The target is the bacterial flavoprotein MioC.

Target sequence: MLKIIFGTESGNAEMAAEDMAAVLTEAGIEAKAVAMDDYDVNGLTDEEHVILMTSTYGEGELPMTTLPFYESLKTLSPNLSGIKFSAFGLGDSTYETYNQAIKTLMALMTELGARQVGEPGFHDAALPYTVSDMAVCWASRQFIIA

Starting minibinder: SELEPQLEVLRGQIIAVAALMAEVLENDAGTAGGVKRFQELAALLRTIRAAWRAKKKALDEEEARNQ

In silico complex, binder last:
Amino acid sequence: MLKIIFGTESGNAEMAAEDMAAVLTEAGIEAKAVAMDDYDVNGLTDEEHVILMTSTYGEGELPMTTLPFYESLKTLSPNLSGIKFSAFGLGDSTYETYNQAIKTLMALMTELGARQVGEPGFHDAALPYTVSDMAVCWASRQFIIA
Amino acid sequence: SELEPQLEVLRGQIIAVAALMAEVLENDAGTAGGVKRFQELAALLRTIRAAWRAKKKALDEEEARNQ
């Protein structure tokens, strides 16, 4: 089971995570979107591979549901050397802190020993691409290999 | 039974179209032509995914009848 663990301020990351899970499932990869505020960080050591997804709030800050996940993970400080992660961010390139929230999560995951697989994906609200199209495209390239 | 191979064909089409979309982003992102091409491919991908869902529904109905 490939879990897409998402954090959001306004629901865009939830929608993108659900669309991502749908295209992976349609392609034969069992996937599920899970909200960060519904995910127990103690369970990360039992995962094989996770997708982390979050929007960026304010001046590069973590959104409302991402912040508790980040702080719990930092406090617990588990050894994640047995797991892999991939990352997808939602942002707006008209801000200097473009996609800083996902980069902050990536840094913590790496510090805790998790291995990043693949290049991170990014949605940019300043460009005329929908969050769903970008997330679906990225996930398909990252995980759907014939 | 015939529906399972058809679902695998659609899976291959999803992979192929997503690869073309990624190539547009790598080569032509932000250009008017690149935006148009990406949006055309995204629409094609949605069509292929709808076909997949229709065949999956048909397979589920076939399996229910064979209960």

Every structure here is modeled, and every verdict on binding is a prediction drawn from those models, not a measurement.

Round 1 makes the substitution L25Q in the binder's first helix, where Leu25 rests against the target's Tyr129 and Met134. Predicted affinity climbs, and this variant becomes the reference, the design that subsequent substitutions build on. Gln25 keeps the Met134 contact, while binder Ala19 picks up target Ile145 and binder Glu26 forms a salt bridge with target Arg141. The gain may come from those new contacts.

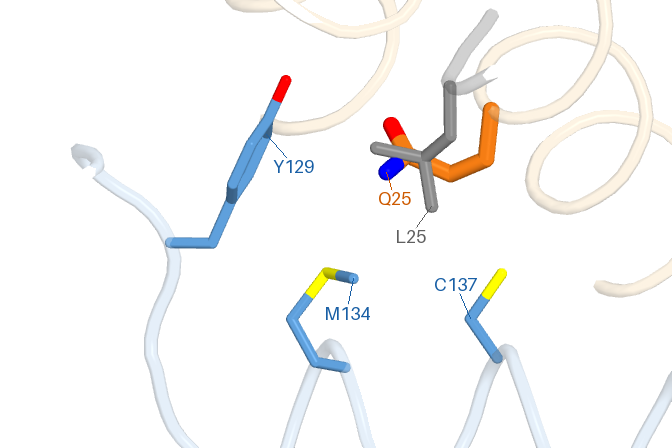
L25Q near Tyr129, Met134 and Cys137, with the old side chain gray, the new one orange and target residues blue. Here and below, any dashes link polar atoms that lie close in one sampled model; some don't hold up in repeat predictions, and the text doesn't count them.

Round 2 tries R53N in the second helix, where Arg53 forms a salt bridge with target Glu26. If tested, it should come out level with the reference, which stays. The shorter Asn53 hardly reaches the glutamate, suggesting that this bridge is dispensable.

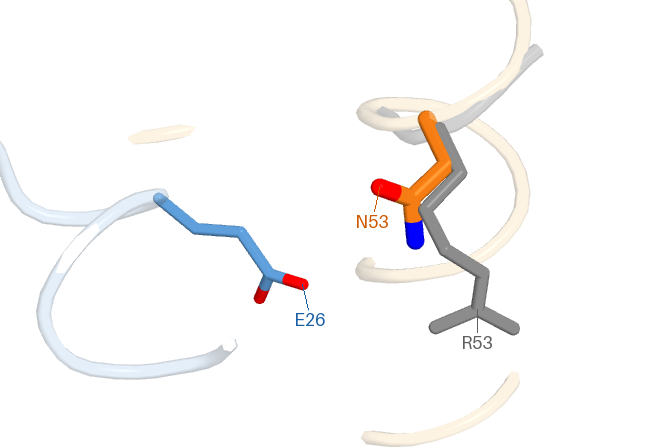
R53N beside target Glu26.

Round 3 makes I14M, replacing a first-helix isoleucine that grazes target Val23 and Glu26. Predicted binding holds, and so does the reference. Met14 settles against that glutamate to no evident benefit.

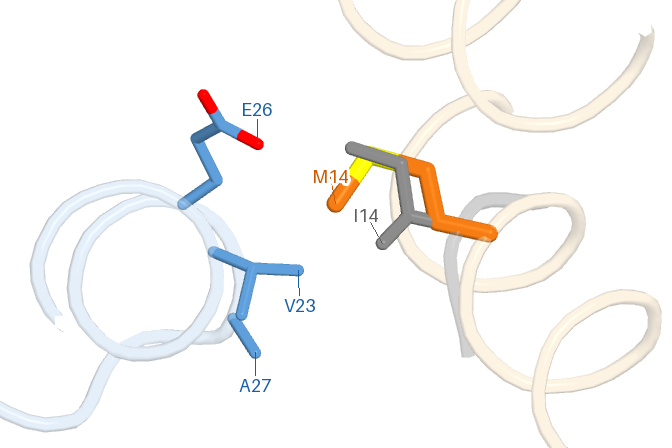
I14M near target Val23, Glu26 and Ala27.

Round 4 brings R11Y/M21L to the first helix, where Arg11 touches target Ala27 and Met21 touches target Cys137. This variant is predicted to bind worse and is dropped. Tyr11 still meets Ala27, but Leu21 only brushes Cys137. Losing methionine's reach may matter, though either substitution could be responsible.

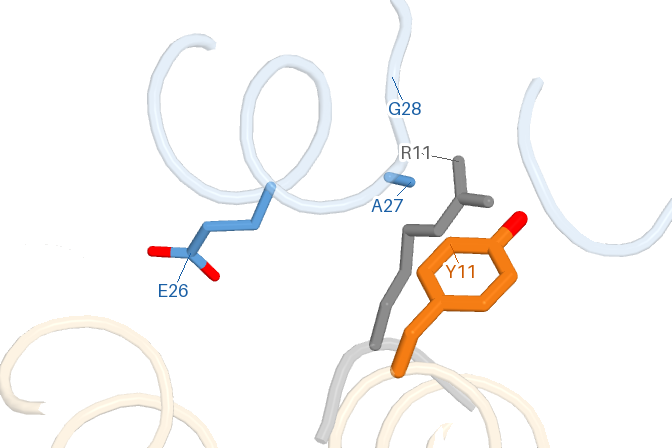
R11Y near target Glu26, Ala27 and Gly28.

Round 5 tries G12A at a first-helix glycine with no lasting target contact. It yields a binder predicted to match the reference, which is retained. Alanine generally suits helices, but its added methyl group finds no partner on MioC.

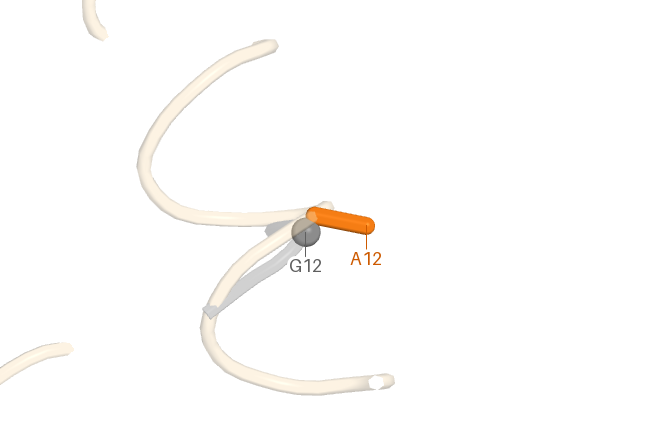
G12A, with no target residue close enough to draw.

Round 6 makes F38M in the second helix, where Phe38 nestles among target Tyr129, Asp133, Met134 and Cys137. Predicted affinity falls sharply, and the substitution is discarded. The variant cannot be placed reliably on the target. A flexible methionine probably cannot fill the space as the broad, rigid ring does.

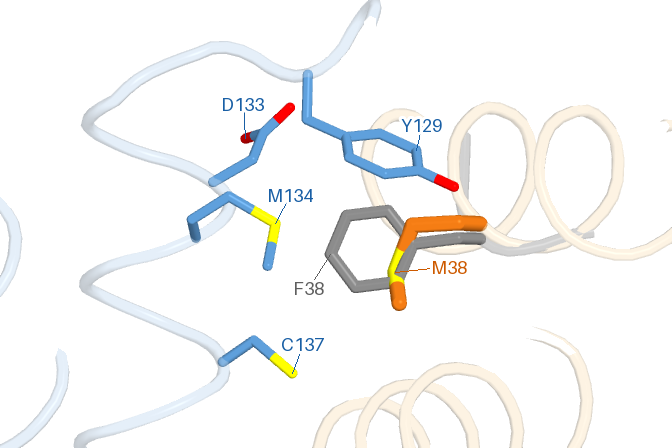
F38M among target Tyr129, Asp133, Met134 and Cys137.

Round 7 combines E26D/K55R. The binder's first-helix Glu26 pairs with target Arg141, while second-helix Lys55 has no regular partner. The variant should come out ahead, and it becomes the reference. Asp26 keeps the salt bridge, Arg55 stays off the target, and binder Ala22 gains a backbone hydrogen bond to Arg141. The shorter acid may draw the helix closer, but neither substitution is tried alone.

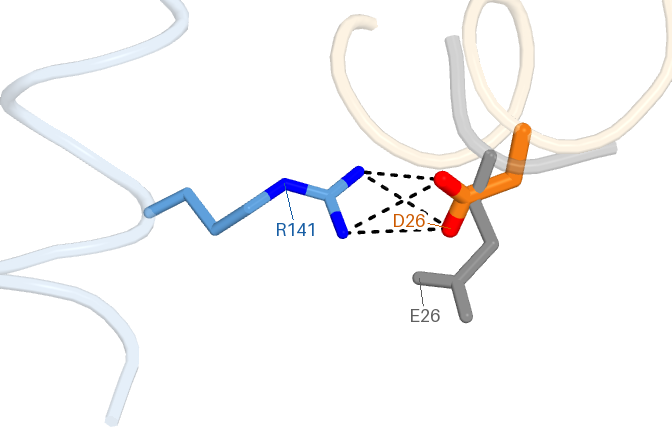
Binder E26D beside target Arg141.

Round 8 makes A22V/W52F. Ala22 holds that backbone hydrogen bond, and second-helix Trp52 lies against target Glu26. Predicted binding improves, so both substitutions join the reference. Val22 now rests on target Arg141, and Phe52 preserves the glutamate contact with a smaller ring. Valine may fit the arginine's hydrocarbon stem better, although the credit could be shared.

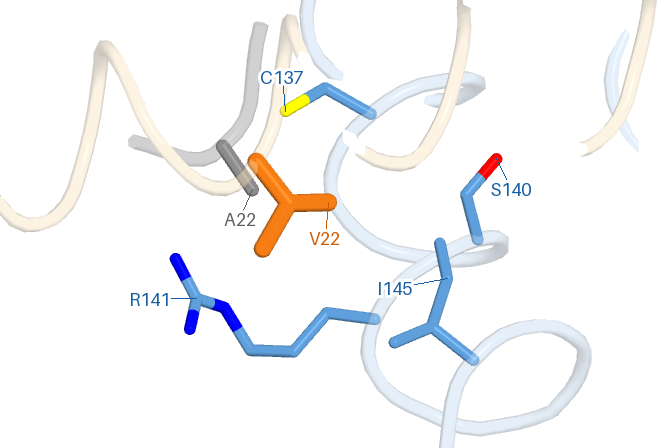
A22V near target Cys137, Ser140, Arg141 and Ile145.

Round 9 tries Q25W/R49H. In this reference, Gln25 only skims target Tyr129, Met134, Cys137 and Arg141. Second-helix Arg49 forms salt bridges with target Asp19 and Glu26 and leans on Val23. The variant is expected to bind worse and is set aside. Trp25 presses against Tyr129, Met134 and Cys137, while His49 keeps only Glu26, with a hydrogen bond. Binder Phe38 also loses target Met134, and binder Arg53 loses its bridge. Lost charge pairing and crowding by tryptophan are both plausible causes.

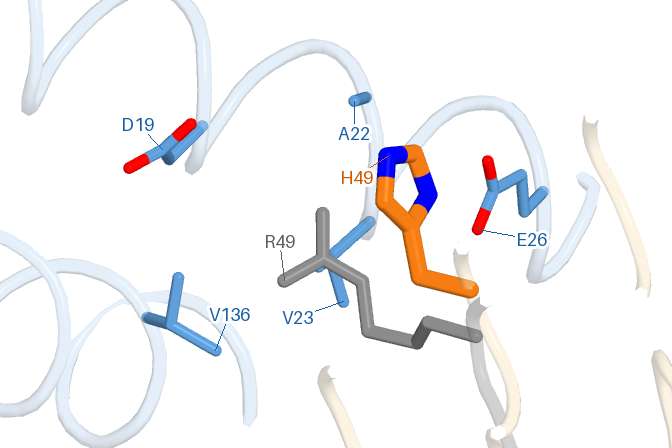
R49H near target Asp19, Val23 and Glu26.

Round 10 applies V22A/D26E, restoring two starting residues where Val22 and Asp26 both engage target Arg141. This yields a looser binder in the model, so the reference stands. Ala22 still touches the arginine and the glutamate still pairs with it, leaving no obvious explanation in the contacts.

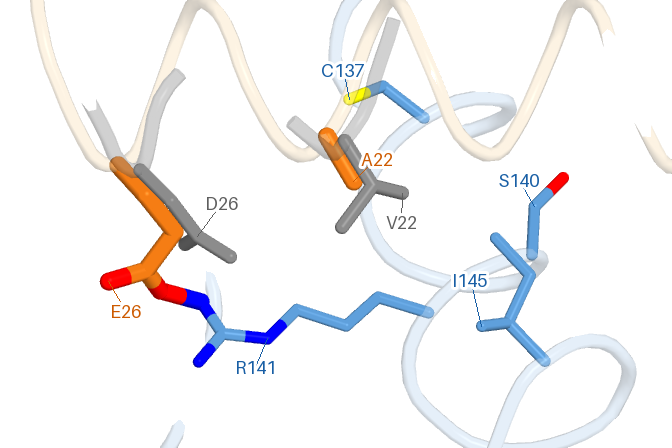
V22A/D26E near target Cys137, Ser140, Arg141 and Ile145.

Round 11 makes A18L/K36A. First-helix Ala18 lightly touches target Ser140 and Ile145, and second-helix Lys36 makes no consistent contact. Predicted affinity is preserved, and the reference is unchanged. Leu18 reaches target Val23 and Ser140, and binder Gln25 takes over from Met21 against target Cys137, but binder Ala42 loses target Asp133. The gains and losses may cancel.

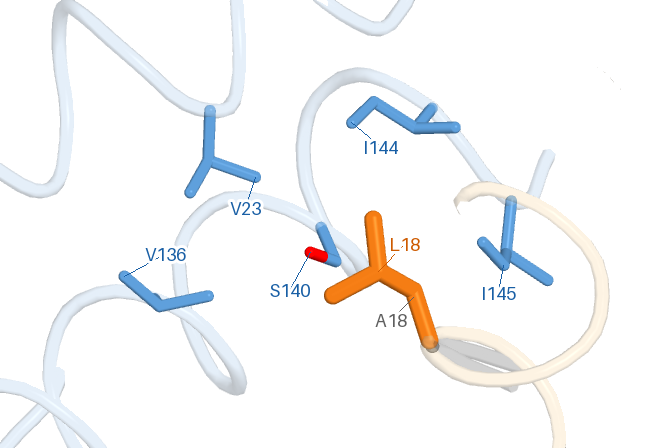
A18L near target Val23, Ser140 and Ile145.

Round 12 tries R46Q/R49I in the second helix. Arg46 forms a salt bridge with target Asp133, as Arg49 does with target Asp19 and Glu26. The variant should come out far behind the reference and is not kept. No trustworthy bound arrangement emerges, probably because neutral side chains cannot complement those acids, though each arginine's share is unknown.

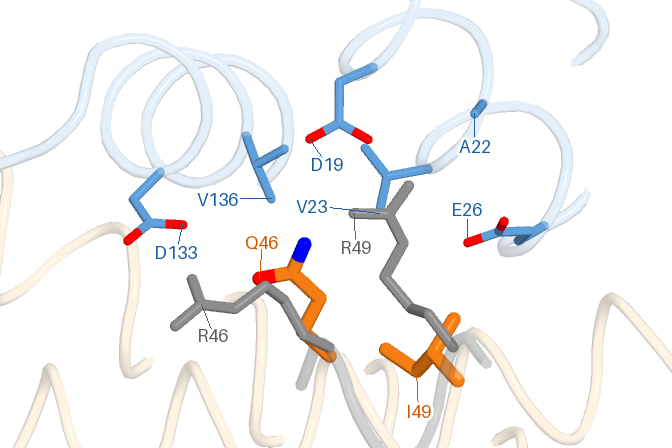
R46Q/R49I laid onto the reference's pose, near target Asp19, Val23, Glu26 and Asp133.

Round 13 combines Q25L/F52Y. Gln25 sits loosely by target Tyr129, Met134, Cys137 and Arg141, and Phe52 lies on target Glu26. Predicted binding worsens, so neither is adopted. Leu25 makes fuller contact with the first three, and Tyr52 stays on the glutamate. Those contacts don't explain the loss, but it agrees with round 1, where glutamine beats leucine on its own.

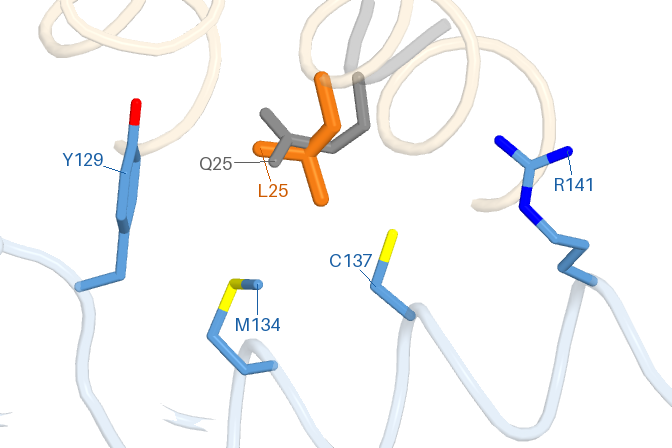
Q25L near target Tyr129, Met134, Cys137 and Arg141.

Round 14 makes V22A/Q39R. Val22 rests on target Arg141, and second-helix Gln39 hydrogen-bonds to the backbone of target Pro128. This variant binds worse in the model and is left behind. Arg39 keeps the Pro128 bond, and Ala22 regains its backbone bond to Arg141. Together with round 10, this hints that valine's extra bulk helps, though neither round isolates it.

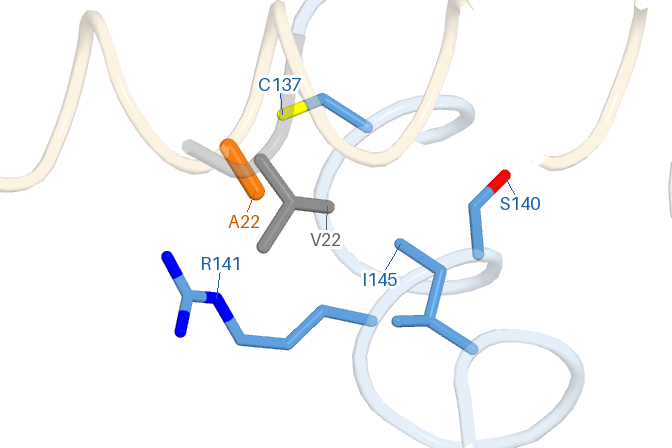
V22A near target Cys137, Ser140, Arg141 and Ile145.

Round 15 applies R11K/D26Q. Arg11 touches target Ala27 and hydrogen-bonds to the backbone of target Glu26, while Asp26 pairs with target Arg141. The pair yields a binder computed to be equivalent to the reference, which stays. Lys11 keeps only Ala27, Gln26 scarcely meets Arg141, and binder Gln25 gains target Cys137. The hydrogen bond and salt bridge appear either minor or compensated.

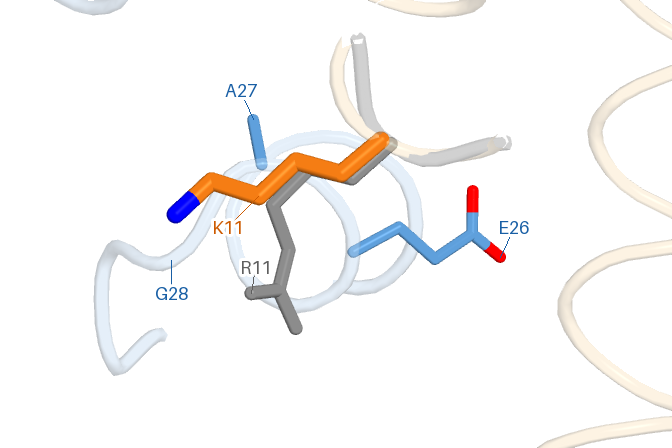
R11K near target Glu26, Ala27 and Gly28.

Round 16 tries V22L/F38M, changing the valine on target Arg141 and the ring among target Tyr129, Asp133, Met134 and Cys137. Predicted affinity drops steeply, and the reference remains. Leu22 spreads across target Cys137, Ser140, Arg141 and Ile145, but Met38 retains only Tyr129, and binder Ala19 loses Ile145. Given round 6, F38M alone could account for the damage, so leucine's effect is unclear.

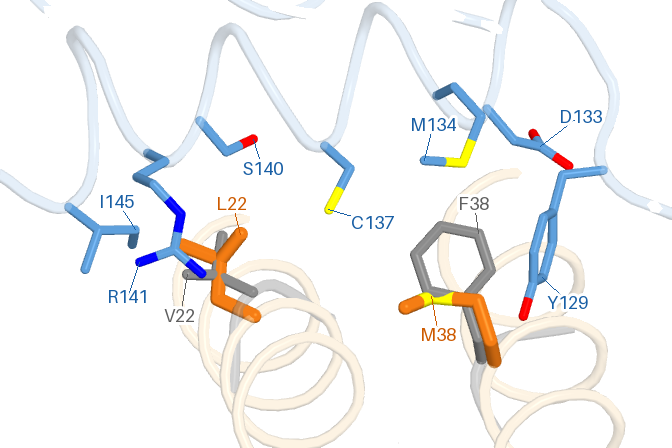
V22L/F38M near target Tyr129, Asp133, Met134, Cys137 and Arg141.

Round 17 makes E23S/T47E, one substitution in each helix, at positions with no persistent target contact. It should come out level with the reference and is not carried forward. Neither new side chain engages MioC, which likely explains the tolerance.

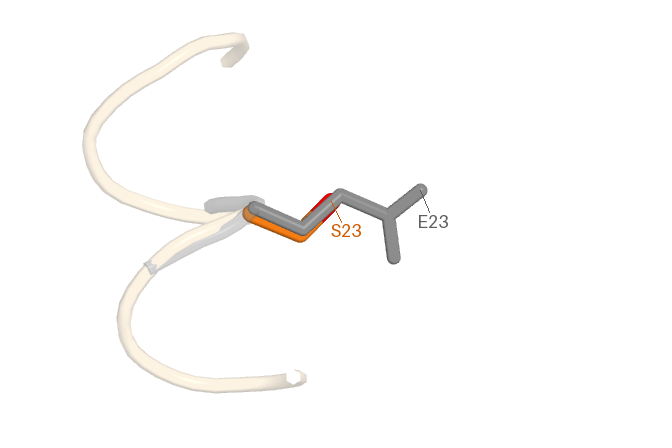
E23S, with no target residue near enough to show.

Round 18 combines V35A/R49I. Second-helix Val35 covers target Pro128 and Tyr129, and Arg49 spans target Asp19, Val23 and Glu26. Predicted binding worsens greatly, and the pair is rejected. Ala35 keeps only Tyr129 and Ile49 only Val23. Binder Ala19 loses target Ile145, while binder Ile14 and Gln25 gain contacts. The missing salt bridges are a likely cause, since every variant lacking Arg49 fares worse, though each also carries a second substitution.

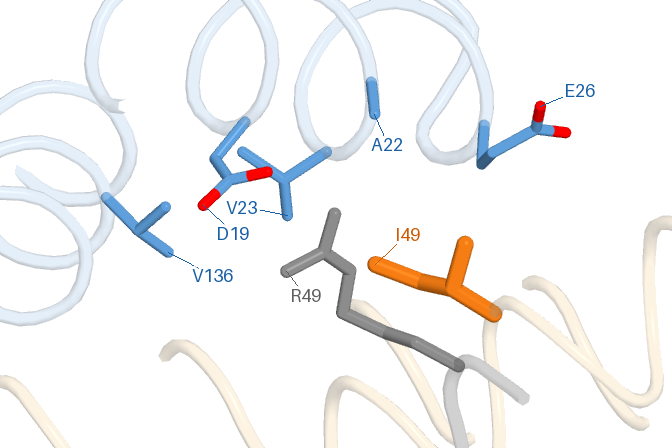
R49I near target Asp19, Val23 and Glu26.

The best design overall is the reference from round 8, carrying A22V/L25Q/E26D/W52F/K55R. It is predicted to bind far better than the start, and its interface is modeled with confidence.

Final sequence: SELEPQLEVLRGQIIAVAALMVEVQDNDAGTAGGVKRFQELAALLRTIRAAFRARKKALDEEEARNQ

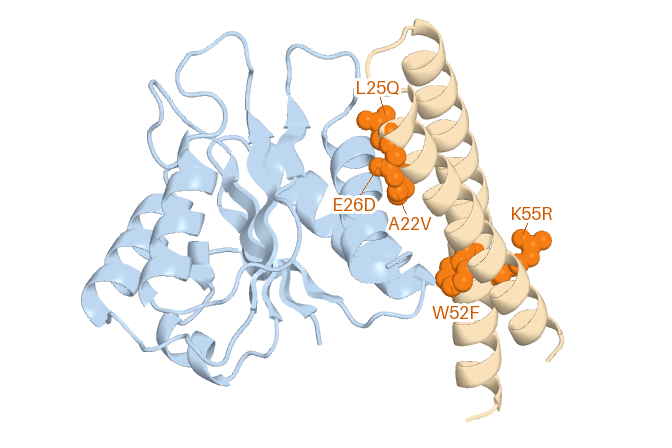
The final complex, with the target pale blue, the binder pale orange and side chains that differ from the start as orange spheres.

Against MioC, the predictions most clearly favor an aromatic ring at binder position 38, where phenylalanine sits among target Tyr129, Asp133, Met134 and Cys137. They also favor long, positive side chains along the same helix, with Arg49 facing target Asp19 and Glu26 and, on thinner evidence, Arg46 facing target Asp133. Binder Val35 and Gln39 hold the target loop around Pro128, and binder Phe52 lies over target Glu26.

On the binder's first helix, the predictions prefer polar glutamine to leucine at 25, and the compact pair Val22 and Asp26 against target Arg141, although that salt bridge looks replaceable. Binder positions 12, 14, 23, 47 and 53 tolerate the substitutions tried. The changes to avoid are trading Phe38 for methionine, neutralizing the arginines at 46 and 49, and adding hydrophobic bulk at 25, where more contact does not bring better predicted binding.